An aspartate on a helix of the target, an EthD domain-containing protein, lies in the middle of this site. The starting binder, a 68-residue minibinder, surrounds it with basic and hydrophobic side chains from two helices. All structures and binding effects described here are computed, and none is measured.

Target sequence: MKHLCVVLTEPTQGKAAEFDSYYENVHLDEVLATTGWESAQRFVLTDQNGQKYPLPYLALYEIEAPAPSVVIRKMNDTRAKRPQSESLNRRPAAVWVFSATGPKHRRKADPG

Starting binder: MKYTKESVDNFIKFISRRIKAGELTEKQLKKKIAALREIVKKDLPKERKQYEKEFDKLEKLFEEKQKQ

Modelled complex:
Amino acid sequence: MKHLCVVLTEPTQGKAAEFDSYYENVHLDEVLATTGWESAQRFVLTDQNGQKYPLPYLALYEIEAPAPSVVIRKMNDTRAKRPQSESLNRRPAAVWVFSATGPKHRRKADPG
Amino acid sequence: MKYTKESVDNFIKFISRRIKAGELTEKQLKKKIAALREIVKKDLPKERKQYEKEFDKLEKLFEEKQKQ
Repeated sequence: MKHLCVVLTEPTQGKAAEFDSYYENVHLDEVLATTGWESAQRFVLTDQNGQKYPLPYLALYEIEAPAPSVVIRKMNDTRAKRPQSESLNRRPAAVWVFSATGPKHRRKADPG
Repeated sequence: MKYTKESVDNFIKFISRRIKAGELTEKQLKKKIAALREIVKKDLPKERKQYEKEFDKLEKLFEEKQKQ
């Protein structure tokens, strides 16, 4: 069963460059290494329509696990193995877990 | 919170796996090593020489993978 862990973050004031380097070059790999999760990718908010999105940076983890409780337990059980940079502002940071309800829909290349 | 030898070793092992799987570019590897070098300098200064050898091994592993 596929799940997504969605993490919204922002840098500590004045530490945006340090935050970017830490997150991209260390933190994503740390999460994957300690959890065994499948993949991780960072995104930045570039546009929005409707309700304002609360934080400017997204880390998206793809996870294969038999149930959402397994994902949450793994996250909690491994958190202490990951030091955290002061460049990440922890106060507003938020984490959500989403579970797939159906198969992935794909667009194949147009028939020629 | 400080990085430990165990946490850095586990990170290096994971990066080795990503190199073997063909998941990293040279630019990505150099940035990860640079970031890890700063972590070792700050939190594990007595192990600097040992970890520089580990970083060299990662770069050699990357070079070997590129030849395949």

Each design makes one substitution in the parent sequence, meaning the best binder so far, and is compared with it.

What M1S produces, where the target is concerned, is tighter predicted binding. In the binder's N-terminal loop, Met1 rests against target Ala80 and Pro83, whereas Ser1 hydrogen-bonds to the backbone of target Gln84, partly through its own backbone. A small polar residue probably suits this stretch of target main chain better. Ser1 joins the parent sequence.

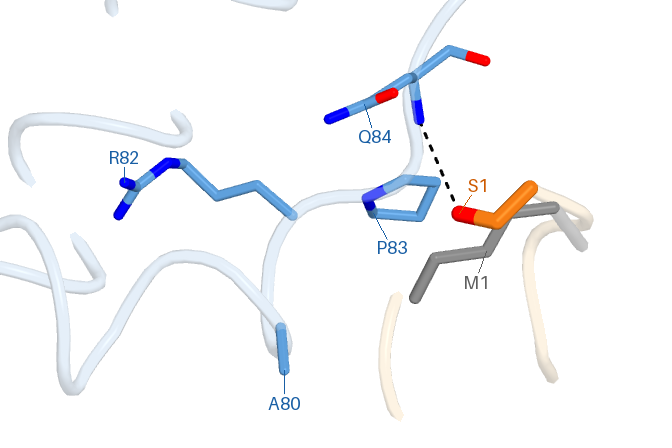
M1S beside target Ala80, Arg82, Pro83 and Gln84, with the old side chain gray, the new one orange and target residues blue. These views use one predicted model apiece and draw its polar contacts as dashes; the text counts only contacts that most of the models share.

If the binder undergoes K30R, its complex with the target is expected to form about as readily. Neither lysine nor arginine makes a lasting target contact from this helix 2 position, and the charge is unchanged. The parent sequence keeps Lys30.

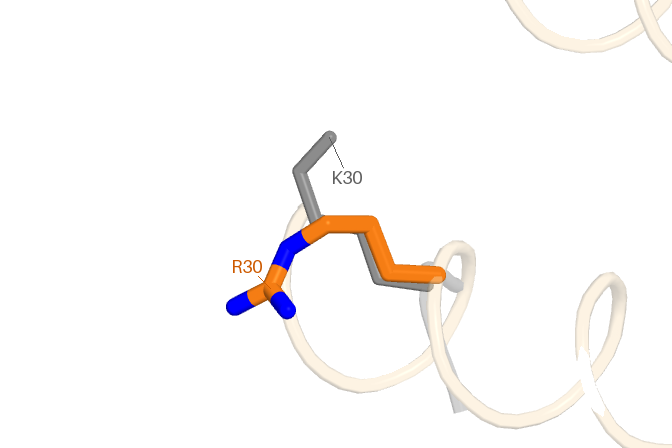
K30R, with no target residue near enough to draw.

Now, when it comes to F14V, modelled binding gets much worse. From helix 1, the binder's Phe14 covers target Asp29, Leu32 and Ala33, and valine seems too short to reach Leu32. The backbone-to-backbone bond from Ser1 to target Gln84 also goes, as does binder Ile15's contact with Asp29. Phe14 stays.

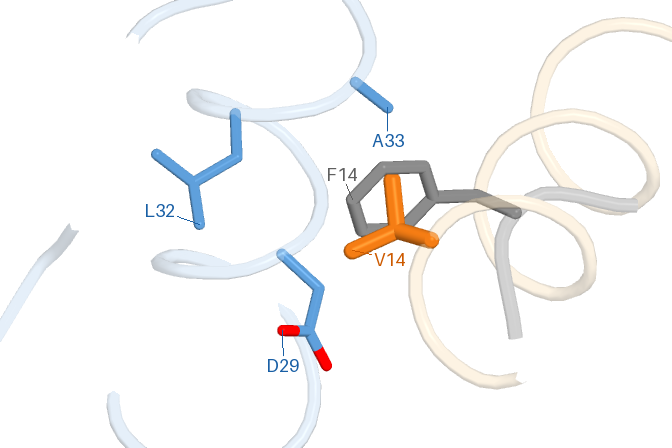
F14V with target Asp29, Leu32 and Ala33.

What K31W produces is weaker predicted binding. Lysine and tryptophan alike only graze target Asn25 from helix 2, so the large ring adds no real contact. Binder Ile15 loses touch with target Asp29, but the contacts offer no firm explanation. The design is set aside.

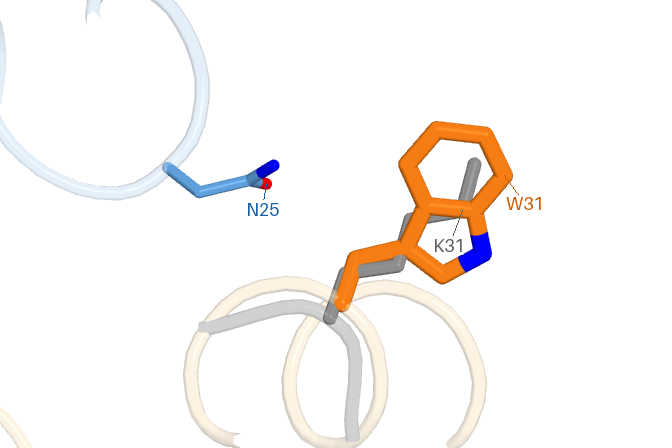
K31W next to target Asn25.

If the binder undergoes S1L, the complex is predicted to form less readily. Leucine leans on target Pro83, much as methionine does, and gives up the hydrogen bonds to target Gln84. This suggests that the polar pairing is worth more here than hydrophobic contact. Ser1 is retained.

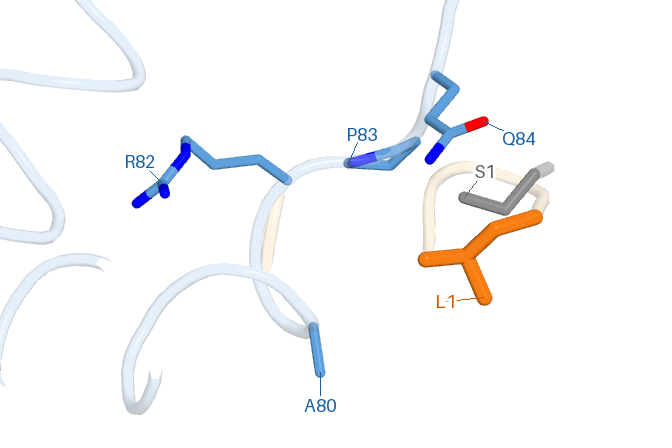
S1L with target Ala80, Arg82, Pro83 and Gln84.

When it comes to S1D, computed binding stays about where it was. Aspartate preserves the hydrogen bonds to target Gln84, touches Pro83 and forms a salt bridge with target Arg90. The additions bring no clear gain, perhaps because an exposed ion pair scarcely repays the cost of shedding water. The parent sequence keeps serine.

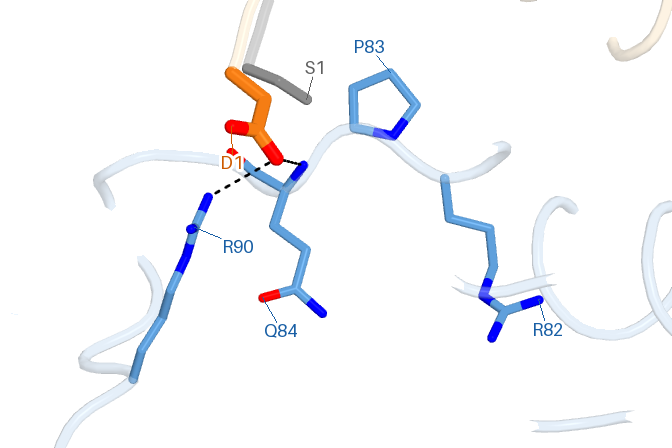
S1D with target Arg82, Pro83, Gln84 and Arg90.

What K32Q produces is far weaker predicted binding. Lys32, on the binder's helix 2, lies against target Asn25 and forms a salt bridge with target Asp29. The glutamine design cannot be placed reliably on the target, so its contacts are unknown, though losing the positive charge is a plausible cause. Lys32 remains.

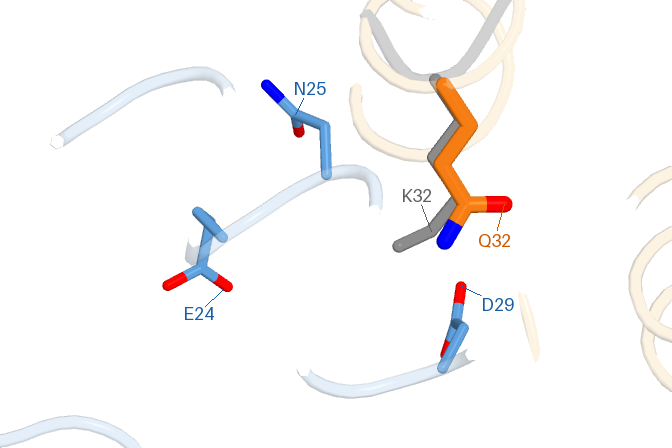
K32Q laid onto the parent's pose, with target Glu24, Asn25 and Asp29.

If the binder undergoes K42I, the complex is expected to form less readily. Lys42 on helix 2 just brushes target Glu86, while isoleucine holds no consistent contact, and binder Ser1 loses its backbone-to-backbone bond with target Gln84. A hydrophobic side chain may be ill suited to this polar edge. The substitution is dropped.

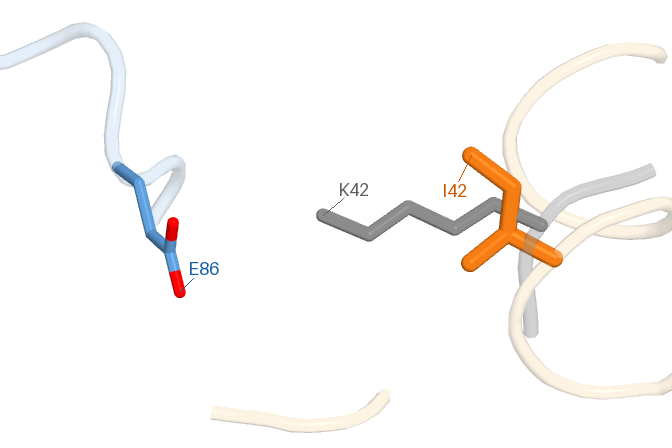
K42I near target Glu86.

Now, when it comes to Y3K, predicted binding gets much worse. Tyr3, in the binder's N-terminal loop, hydrogen-bonds to target Glu30 and fits against both Glu30 and Pro83. With lysine, no dependable bound arrangement emerges. Its charge might suit a glutamate, but a flexible chain probably cannot replace the flat ring and its well-placed hydroxyl. Tyr3 stays.

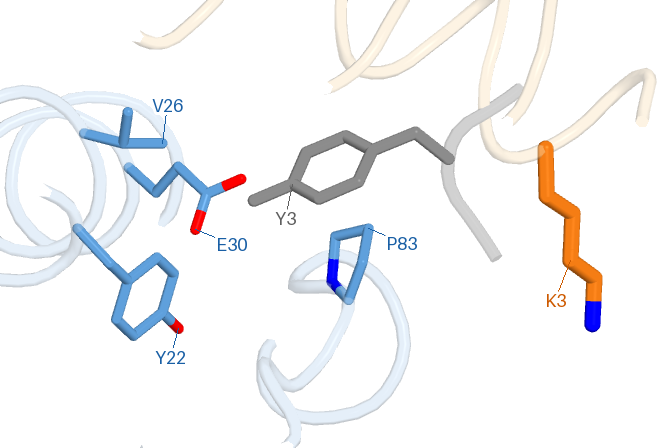
Y3K laid onto the parent's pose, with target Tyr22, Val26, Glu30 and Pro83.

What K31R produces is essentially unaltered binding in the prediction. Arginine skims target Asn25 just as lysine does. This peripheral position seems to accept another long, basic side chain more easily than a bulky aromatic one. The parent sequence is unchanged.

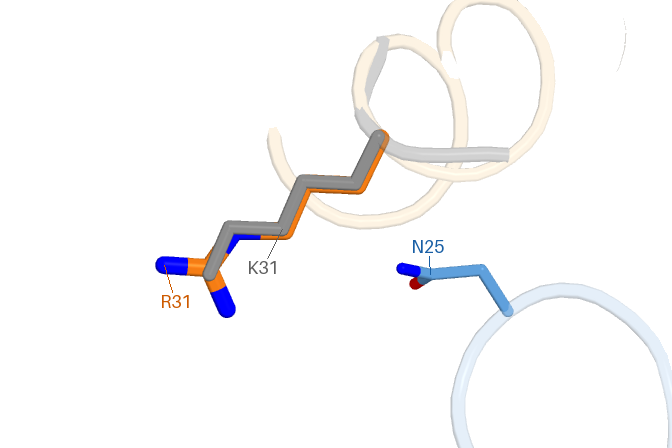
K31R next to target Asn25.

If the binder undergoes K32R, its complex is predicted to form far less readily. Arginine keeps both the contact with target Asn25 and the salt bridge to Asp29, although binder Ile15 no longer meets that aspartate. These contacts hardly explain so large a drop. Taken with K32Q, it suggests that lysine's shape matters as well as its charge, and Lys32 is kept.

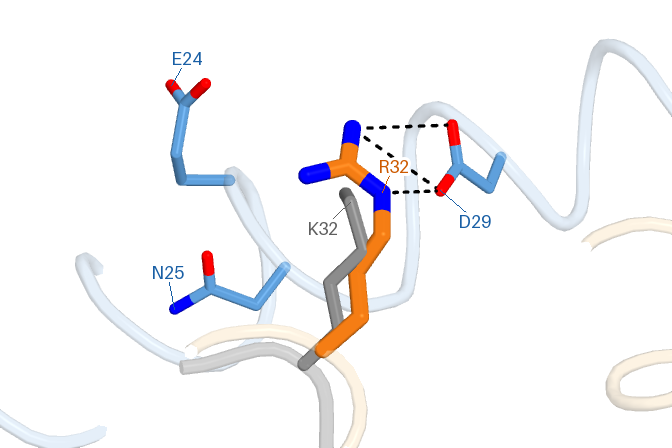
K32R with target Glu24, Asn25 and Asp29.

When it comes to K2M, modelled binding stays roughly where it was. Either side chain makes only glancing contact with target Pro83, so this binder loop position appears to matter less than its neighbours on both sides. Lys2 remains.

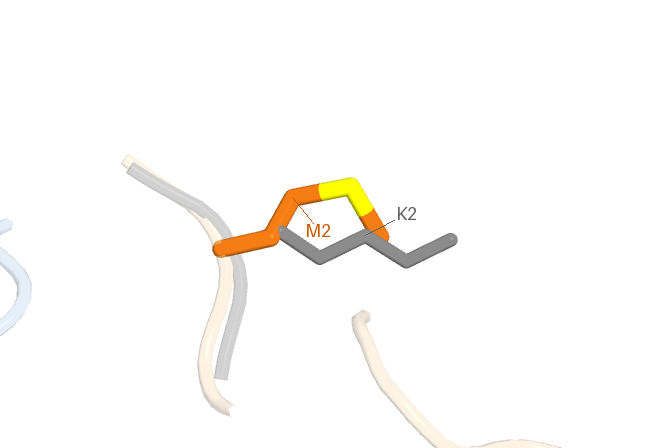
K2M, with no target residue close enough to show.

What R18H produces is much weaker computed binding. Arg18 reaches from the binder's helix 1 to form a salt bridge with target Asp29, whereas histidine, shorter and mostly neutral, finds no stable partner. Binder Ile15 also leaves Asp29, and Ser1 loses its backbone-to-backbone bond with target Gln84. The missing salt bridge is the likeliest cause, and Arg18 stays.

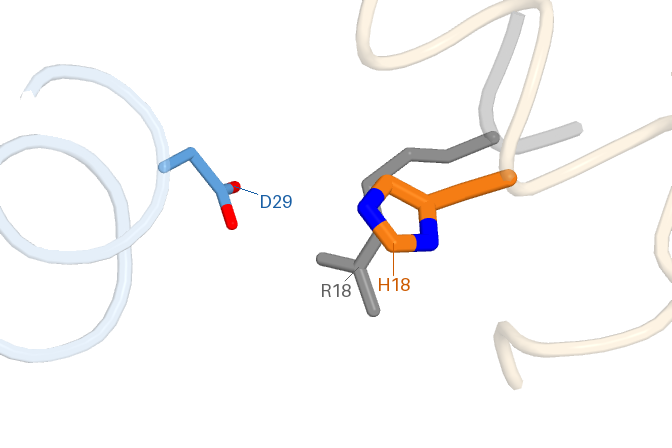
R18H beside target Asp29.

If the binder undergoes I39L, the complex is expected to form more readily. Both side chains sit against target Val26 from helix 2, so the contacts alone do not explain the gain. Leucine branches farther from the backbone and generally favors helices, which might improve the fit or steady the fold. Leu39 enters the parent sequence.

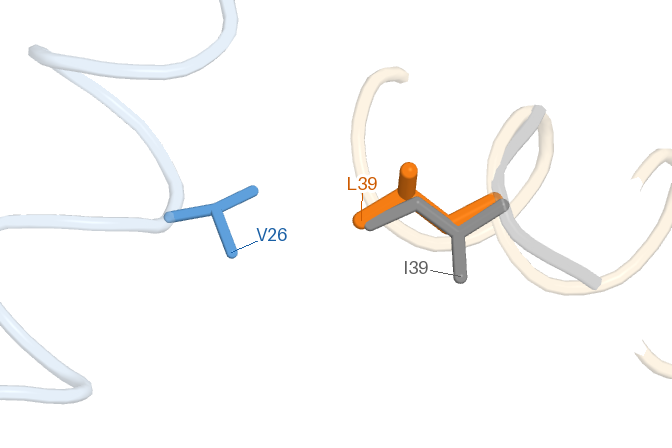
I39L beside target Val26.

Now, when it comes to F11I, predicted binding gets far better. On the binder's helix 1, Phe11 contacts target Val26, Asp29 and Glu30, while Ile11 meets only Glu30. Elsewhere, binder Tyr3 now touches and hydrogen-bonds to target Tyr22, and binder Leu36 reaches Val26. The smaller side chain may let its neighbours settle closer, outweighing the loss of a Ser1 hydrogen bond to target Gln84 and of binder Ile15's contact with Asp29. Ile11 is carried forward.

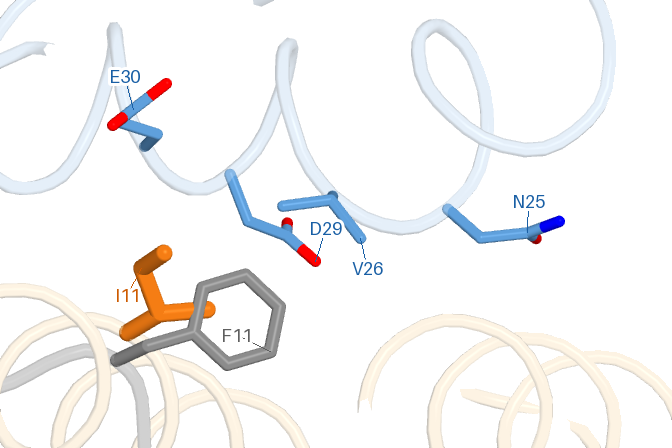
F11I with target Asn25, Val26, Asp29 and Glu30.

What F14N produces is weaker modelled binding. Asparagine still touches target Asp29 and Ala33 and adds a hydrogen bond to Asp29, but like valine it misses Leu32. Binder Tyr3 trades target Tyr22 for Val26, binder Ala35 leaves target Asn25, and binder Lys32 gains a hydrogen bond to the backbone of target Glu24. The new polar contacts apparently cannot make up for the ring, so Phe14 stays.

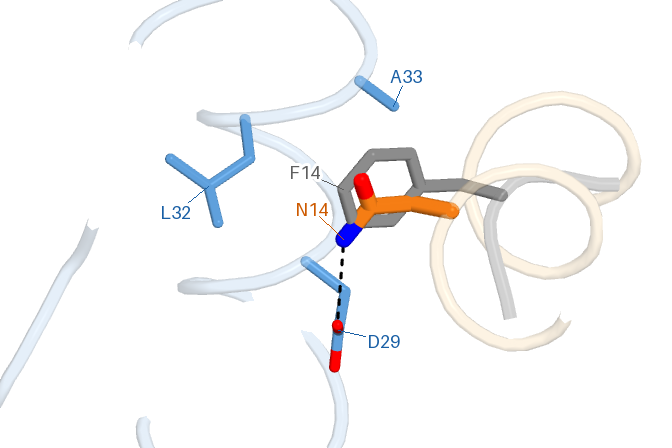
F14N with target Asp29, Leu32 and Ala33.

If the binder undergoes A35I, the complex is predicted to form much less readily. Ala35 on helix 2 nestles against target Asn25, and isoleucine extends that contact to Ser21 and Val26. Binder Lys32 gains a hydrogen bond to the Asn25 backbone, but Tyr3 no longer rests on target Tyr22. Despite the added contacts, the branched side chain probably crowds a place where the helices run close together. Ala35 is retained.

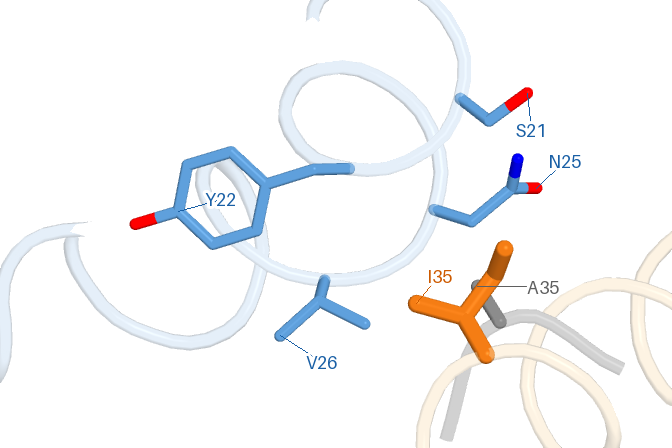
A35I with target Ser21, Tyr22, Asn25 and Val26.

When it comes to I15V, computed binding stays about level. In this parent sequence, Ile15 on helix 1 only grazes target Asp29, and valine does the same. Binder Ala35 loses its contact with target Asn25 at no evident cost. Ile15 remains.

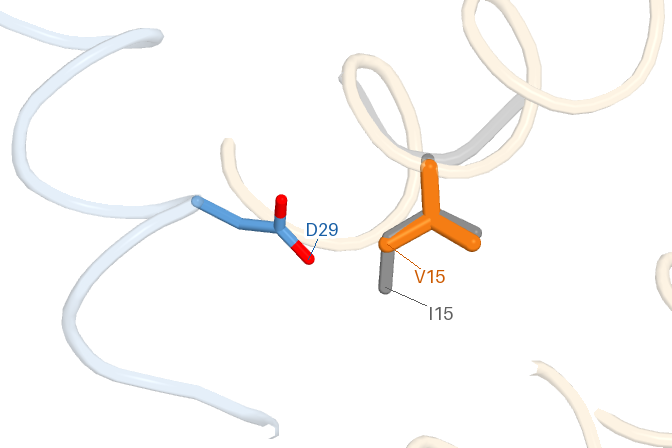
I15V near target Asp29.

What K42E produces is practically unaltered predicted binding. Binder Lys42 now forms a salt bridge with target Glu86, and glutamate exchanges it for a position near the like-charged target Glu18. Binder Ser1 regains a hydrogen bond to the backbone of target Gln84, which may compensate, or water may screen the charges at this edge. The parent sequence keeps Lys42.

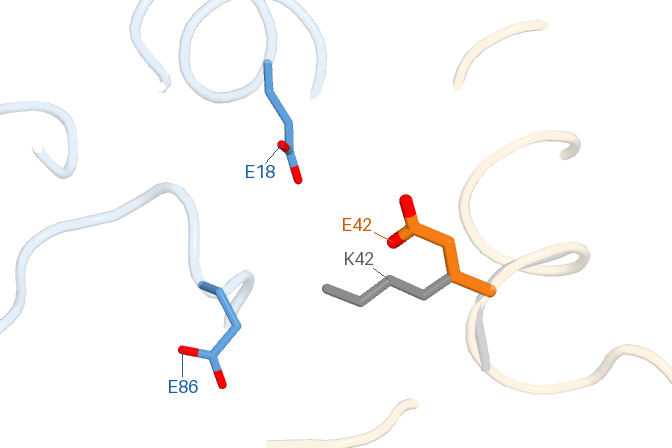
K42E with target Glu18 and Glu86.

The best design overall is M1S+F11I+I39L. It is predicted to bind far better than the starting binder, and its interface is modelled with confidence.

Final binder: SKYTKESVDNIIKFISRRIKAGELTEKQLKKKIAALRELVKKDLPKERKQYEKEFDKLEKLFEEKQKQ

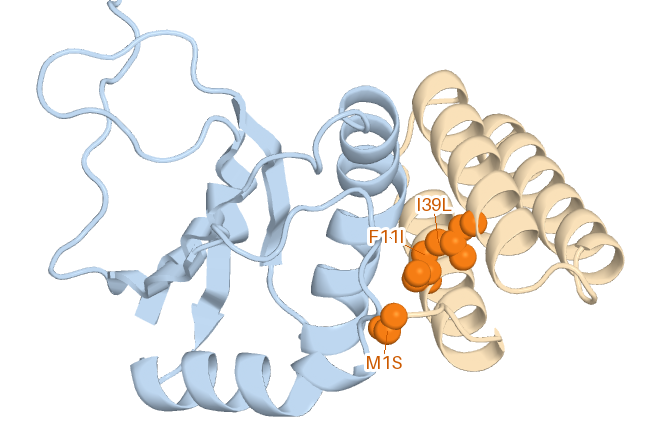
The whole final complex, with the target pale blue, the binder pale orange and side chains that differ from the start as orange spheres.

The predictions favor a binder that meets target Asp29 with positive charge from both helices, specifically Arg18 and Lys32; even arginine is a poor replacement for that lysine. They also favor aromatic rings at binder Phe14, spanning target Asp29, Leu32 and Ala33, and at binder Tyr3, which hydrogen-bonds to target Tyr22, Glu30 and the Pro83 backbone. Between these anchors, moderate aliphatic side chains do best, with binder Ile11 against target Glu30, Leu39 alongside Leu36 on target Val26, and a small Ala35 by target Asn25. Binder position 1 prefers a short polar residue, serine or aspartate, that pairs with the backbone of target Gln84.

Binder positions 2, 15 and 30 tolerate the substitutions tried, and positions 31 and 42 accept the charged alternatives. The predictions disfavor disturbing the partners of target Asp29, removing the ring at binder position 3 or 14, adding bulk at 35, or placing large hydrophobic side chains at the binder's edge positions 1, 31 and 42.